# Interface changes in a minibinder against a 4Fe-4S ferredoxin-type protein

The target is a 4Fe-4S ferredoxin-type domain-containing protein from unclassified Chloroflexota.

Target sequence: MERRYVQCDRDKCTGCMICQFICSAAKEGSFNLERSRIHVIQTAPHSVTATACQFCRNHPCIKACPRDALRTDEATHTLKLDKARCAGCGCCIEACPFGAITLDDSTKSVIVCDLCFNQGQPRCIEACPQKALSLYVSRRQQ

Starting binder sequence: QRKFHRFKFLFLKKKFTIIFFAILRKLRSKEQREFFMKHFKAIIKLFDYAEENDFDEEDIENLFQLIEKMIQRMARYNDRHGSSEEVRRIFRRR

In silico complex, binder last:
């Protein structure tokens, strides 16, 4: 199975945050940076990037969850949350090396990128004016 | 209610368009104009999305704050090429 995620070309990203606004709009019906599944981050004084869940093969978020509320969905190769098991403790948030998981205070759970699976191309990719975002496909070593 | 929100979208979209073209006229190079035009088109699509999905007044204010932040960041990009403060001033006056 091929791992897929939204990657950002740091040489093209201007940090404009349009990707965050369209993500929040599409997923939550509002322009709210706190609800975006992609996050613009300043990584150095002259460098910005946008980061979403990379669906890591080593699954640090799944391993960190004390309630076994996270799993990989075999059909989509994305993370799935079992809300009945999740207590909103934030262990997965702390374990994520990319800051890609956000606490959802209103439901005591978490939110994470789903690649806009049922929409073809992720909306953040379509919206980026610099075309800095693309769908990365991780292949086995060849 | 939908009619009320639609008038606000059109007003703010027009206001943004006026500010944007005032900025565009002050840009000295084709590269700078193309850079700003790409962001303008993306912001217009956000306005259109909000109108089509009946976003409320608070959401439109948040979108306008995004535009303000974008102008500031674009001015930093343009500091290598000219007067970024004048671009910021034009936006704030509108």

All structures and outcomes here are computed predictions, untested in the laboratory.

## Binder helices 2 and 3 and their connecting loop

The first mutant changes binder Phe55 to Asp, Leu66 to Val and Arg76 to Tyr, and it greatly underperforms the starting sequence in silico. Originally, Phe55 covers target Ala25 and the Gly29–Phe31 loop, Leu66 meets target Met17, Ile18 and Phe21, and Arg76 grazes target Pro45. The mutant cannot be placed reliably on the target. Trading a packed ring for a charge is plausibly costly, but that change is not isolated.

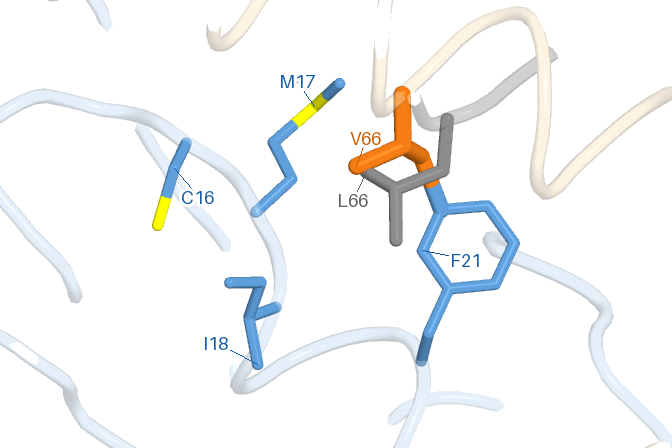
Leu66 to Val near target Met17, Ile18 and Phe21, with the old side chain gray, the new one orange and target residues blue. Each close-up shows one of several predicted models, with close polar atoms joined by dashes; only those that persist from model to model count as bonds in the text.

Changing His39 to Phe, Leu46 to Phe and Phe55 to Leu gives a mutant predicted to bind much more weakly. In the parent sequence, His39 on helix 2 fits against target Cys16, Pro129 and Gln130, while Leu46 sits among target Ile18, Phe21, Ile22 and Phe31. No dependable complex emerges, so crowding by the larger rings is only a conjecture.

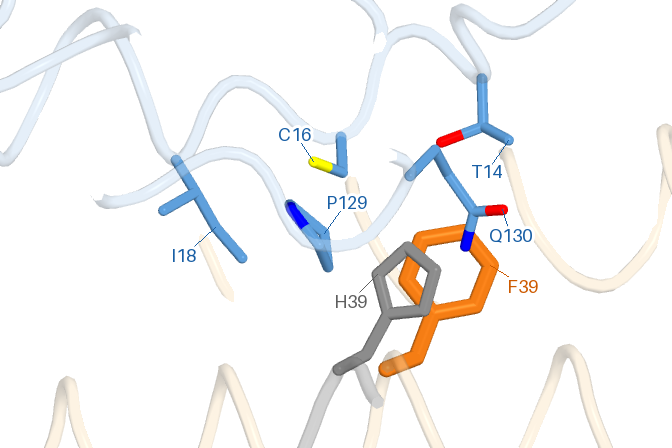
His39 to Phe beside target Cys16, Pro129 and Gln130.

A mutant combining Lys38 to Arg, Glu61 to Ile and Asn62 to Leu outperforms in silico and becomes the parent sequence. Arg38 keeps lysine's contact with target Pro129 and adds hydrogen bonds to that residue's backbone and to target Gln130. On helix 3, Leu62 gives up asparagine's hydrogen bond to the target Phe31 backbone but lies against both target Phe21 and Phe31. Position 61 makes no lasting target contact in either form. Arginine's extra donors and leucine's nonpolar surface may both contribute.

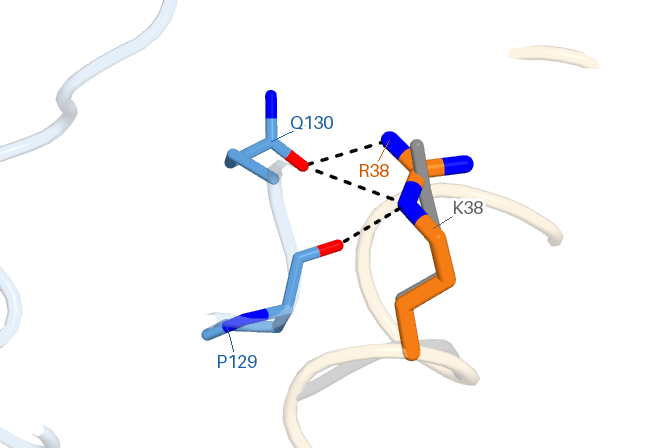
Lys38 to Arg with target Pro129 and Gln130.

With Ile43 to Tyr, Leu46 to Gly and Ala50 to Met, the design is expected to be a far weaker binder. Tyr43 gains a hydrogen bond to the target Cys16 backbone, but Gly46 only skims the hydrophobic patch that leucine filled. The binder shifts, and Met50 takes over target Ala25, Gly29 and Ser30 from binder Phe55. Glycine may leave a cavity and loosen helix 2, though its share of the loss is unknown.

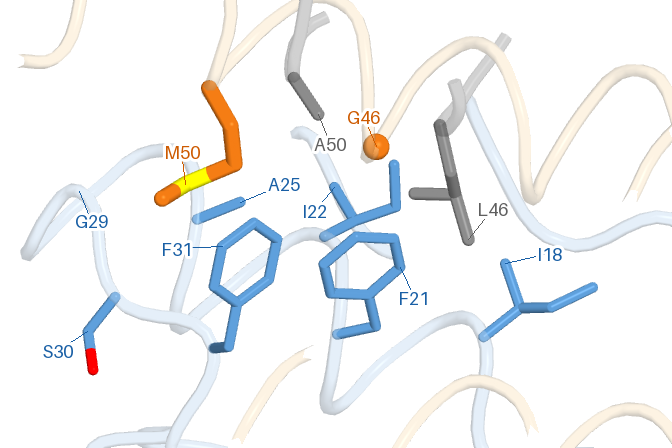
Leu46 to Gly and Ala50 to Met near target Ile18, Phe21, Ala25 and Phe31.

Met70 to Arg, alone on helix 3, underperforms the parent sequence in silico. Methionine has no persistent target contact here, and arginine merely brushes target Cys16. The change may put a charge at the interface without a partner to compensate for it.

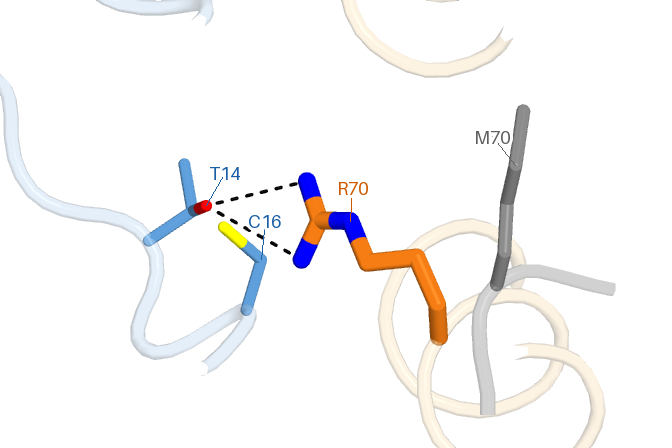
Met70 to Arg near target Thr14 and Cys16.

The Phe40 to Lys mutant is predicted to bind more weakly. Neither side chain at this helix 2 position steadily engages the target, so the contacts offer no explanation. Phenylalanine may instead support the binder's own fold.

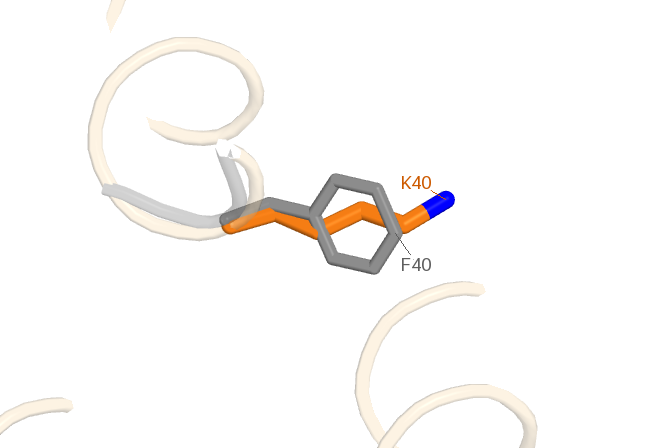
Phe40 to Lys, with no target residue close enough to draw.

Shortening Leu63 to Ala yields what is expected to be a weaker binder. Alanine still meets target Phe21 and Phe31, but the binder repositions. Its Tyr49 gains contact with target Ala26, while target Phe31 loses its backbone hydrogen bond with binder Asp59 and its packing with binder Leu62. Leucine's bulk probably helps set how helix 3 rests on these rings.

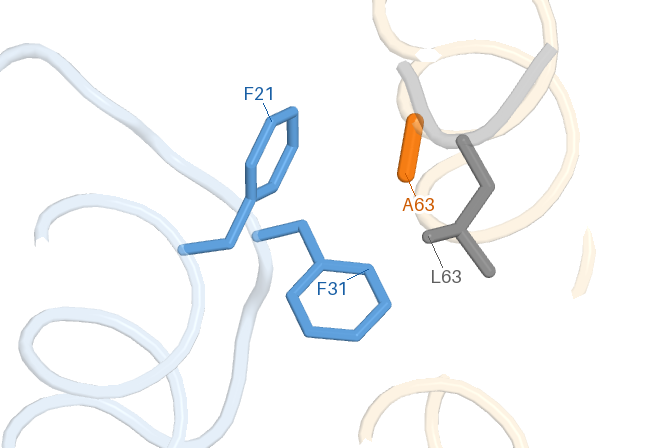
Leu63 to Ala against target Phe21 and Phe31.

## Around the target's cysteine-bearing loop

Replacing a single residue, His39 to Ile, causes the design to underperform by a wide margin in silico. Isoleucine retains contact with target Cys16 and Pro129 but not with target Gln130. This partly polar site appears to suit a flat ring capable of hydrogen bonding better than a branched hydrocarbon.

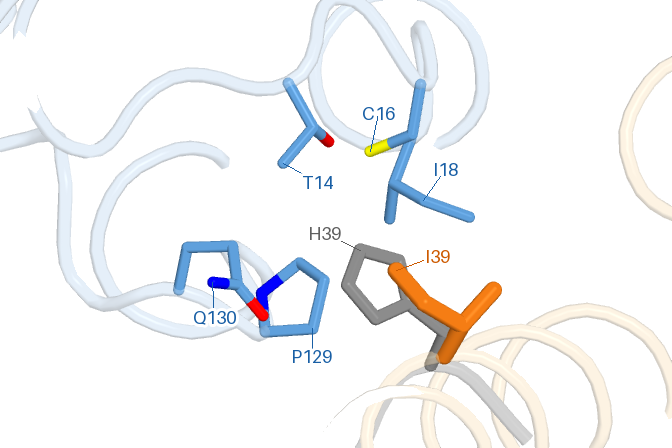
His39 to Ile among target Thr14, Cys16, Pro129 and Gln130.

The Leu66 to Thr mutant is predicted to bind more tightly and is carried forward as the parent sequence. Both side chains touch target Phe21, and the gains lie further along helix 3. Binder Lys69 meets target Met17, binder Met70 meets target Phe21, and binder Tyr77 hydrogen-bonds to the target Asp11 backbone. The smaller threonine may let the helix settle closer to the target.

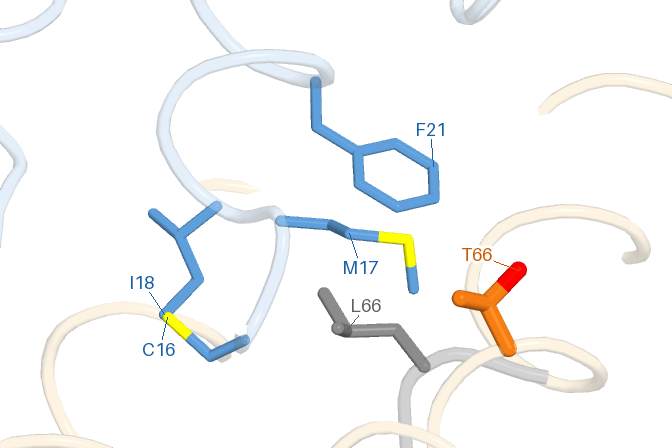
Leu66 to Thr near target Met17, Ile18 and Phe21.

Changing Tyr77 to Arg is expected to make a weaker binder. Tyrosine lies along target Lys12, Cys13 and Thr14 while bonding to the target Asp11 backbone, whereas arginine only grazes target Thr14, His46 and Val48. Binder Lys69 and Met70 lose their packing, and binder Arg80 loses its hydrogen bond to the target His46 backbone. The tyrosine thus seems to anchor this end of helix 3.

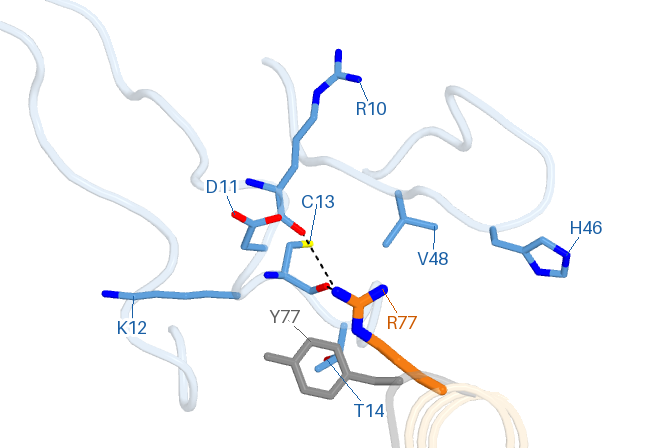
Tyr77 to Arg beside target Asp11 through Thr14, His46 and Val48.

Met70 to Arg, now in the Thr66 background, underperforms in silico. Arginine exchanges methionine's packing against target Phe21 for a hydrogen bond to the target Gly15 backbone. The binder moves, parting its Arg73 from target Gly15 and its Lys69 from target Met17. New contacts from binder Phe91 and Arg94 to target Thr14 and Gln42, respectively, apparently fail to compensate. A new hydrogen bond may add little when it displaces an existing one.

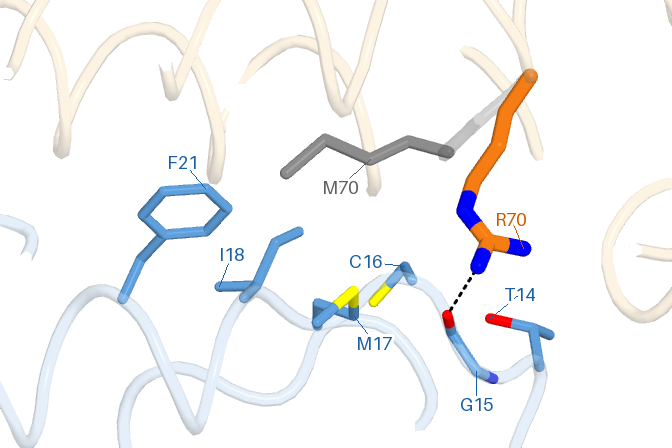
Met70 to Arg near target Gly15, Met17 and Phe21.

## The target's Phe21–Phe31 surface and its flanks

Together, Phe55 to Ala, Asp59 to Thr and Met70 to Leu give a mutant predicted to bind far more weakly. In the parent sequence, Phe55 and Asp59 both rest on target Ser30 and Phe31, Asp59 bonds to the latter's backbone, and Met70 touches target Phe21. The mutant's placement is too uncertain to interpret. A loosened grip on the target loop is a reasonable guess, without implicating any single change.

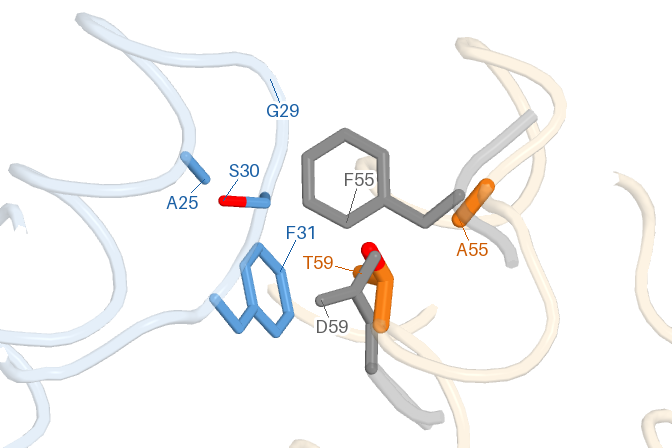
Asp59 to Thr and Phe55 to Ala with target Ala25, Gly29, Ser30 and Phe31.

The mutant carrying Leu46 to Ile, Met70 to Phe and Tyr77 to Leu underperforms in silico. Ile46 lacks leucine's contact with target Ile22, Phe70 faces target Thr14 through Cys16 instead of Phe21, and Leu77 disengages. The binder shifts, bringing its Arg93 to target Asp11 but costing contacts at its Tyr49, Lys69 and Arg73. Losing Tyr77 may explain part of this, as its earlier replacement suggests.

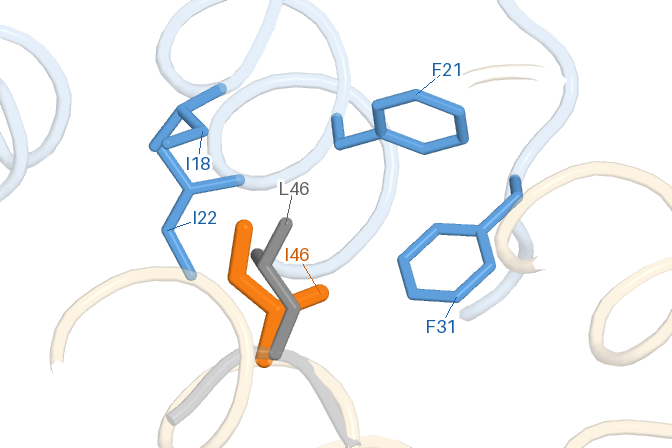
Leu46 to Ile among target Ile18, Phe21, Ile22 and Phe31.

Combining His39 to Leu, Asp59 to Glu and Lys69 to Met is expected to produce a much weaker binder. In the current parent sequence, His39 hydrogen-bonds to target Thr14, Asp59 bonds to the target Phe31 backbone, and Lys69 leans on target Met17. The mutant has no trustworthy bound arrangement. Leucine's side chain cannot reproduce histidine's hydrogen bond, a possible cause consistent with the other nonpolar replacements at position 39.

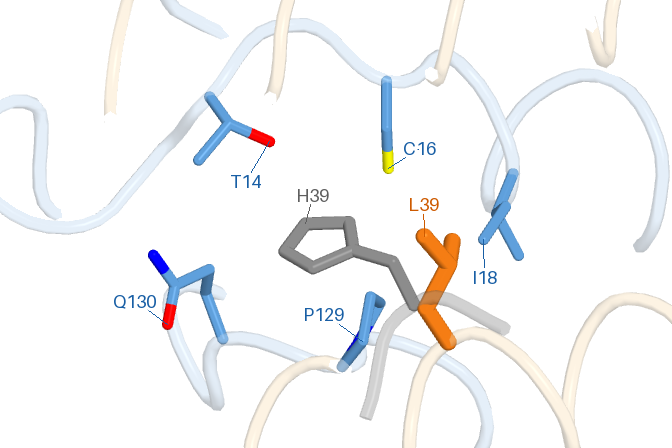
His39 to Leu near target Thr14, Cys16, Pro129 and Gln130.

With Leu63 changed to Val, the design is predicted to bind more weakly. Valine still touches target Phe21 and Phe31, so the contacts alone do not account for this. Like alanine, it is shorter than leucine and may fill the space less well.

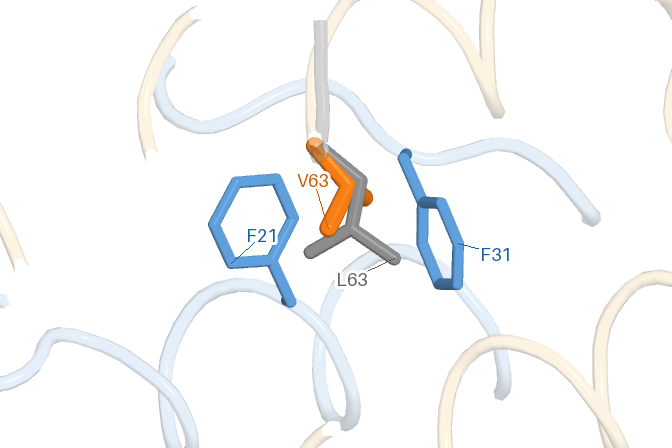
Leu63 to Val against target Phe21 and Phe31.

Leu62 to His performs about as well as the parent sequence in silico and is not retained. Histidine gives up packing against target Phe21 and Phe31 but hydrogen-bonds to the latter's backbone, as the original asparagine does. The two kinds of interaction seem roughly interchangeable here.

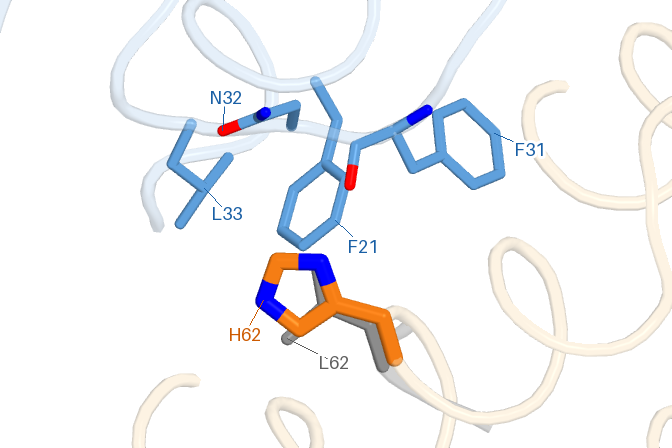
Leu62 to His beside target Phe21, Phe31, Asn32 and Leu33.

A mutant with Phe55 to Leu, Arg73 to Val and Tyr77 to Phe is expected to be a weaker binder. Leu55 holds the target Gly29–Phe31 loop but misses target Ala25. Val73 touches target Cys16 without arginine's bond to the target Gly15 backbone. Phe77 stays on target Lys12 and Thr14 but, lacking a hydroxyl, forms no bond to target Asp11. Binder Arg80 also leaves target His46. The lost backbone hydrogen bonds plausibly contribute, although the changes cannot be separated.

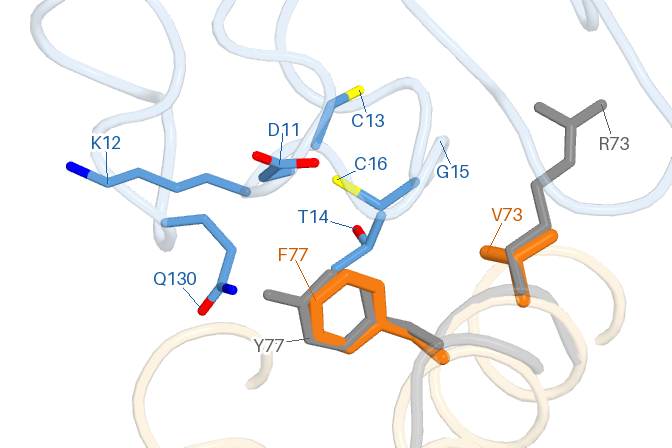
Tyr77 to Phe and Arg73 to Val along target Asp11 through Cys16.

Changing Tyr49 to Ile leaves predicted binding essentially unchanged, and the parent sequence is kept. From helix 2, tyrosine rests on target Ile22 and Ala25, which isoleucine only just reaches. Binder Ala42 also loses contact with target Pro129. These contacts appear to be dispensable in this background.

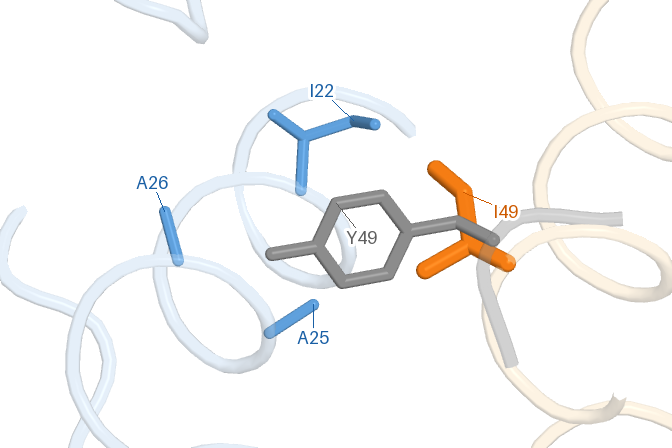
Tyr49 to Ile near target Ile22, Ala25 and Ala26.

## The interface as a whole

The best design carries Lys38 to Arg, Glu61 to Ile, Asn62 to Leu and Leu66 to Thr. It far outperforms the starting sequence in silico, and its interface is predicted with confidence.

Final binder sequence: QRKFHRFKFLFLKKKFTIIFFAILRKLRSKEQREFFMRHFKAIIKLFDYAEENDFDEEDIILLFQTIEKMIQRMARYNDRHGSSEEVRRIFRRR

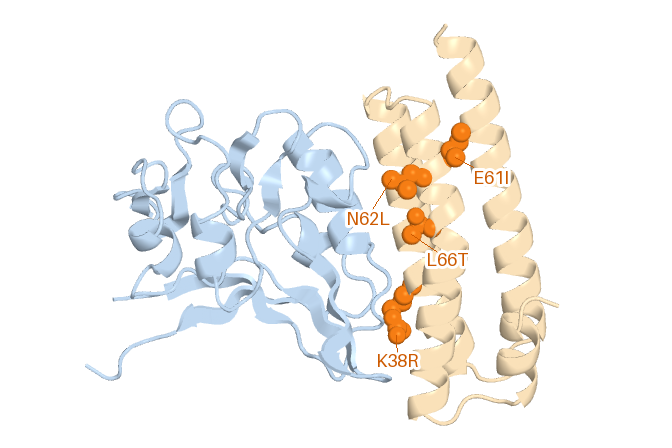
The final complex, with the target pale blue, the binder pale orange and side chains that differ from the start as orange spheres.

The predictions favor a binder that covers target Ile18, Phe21, Ile22 and Phe31 with well-fitted nonpolar side chains. Leucine is preferred to shorter residues at binder position 63. Binder Leu46 and Phe55, with Asp59 bonding to the adjacent target backbone, also look worth keeping, though that evidence comes only from combined changes. At binder position 66, the smaller threonine is favored over leucine.

Around this patch, the predictions favor side chains that both pack and hydrogen-bond, often to the target's loop backbone. Binder His39 and Tyr77 have the most direct support, while Arg38 and Arg73 fit the pattern without being tested alone. Binder position 62 accepts leucine or histidine, and position 49 tyrosine or isoleucine. The predictions argue against nonpolar replacements for binder His39, arginine at positions 70 or 77, and lysine in place of Phe40, even though that residue makes no steady contact with the target.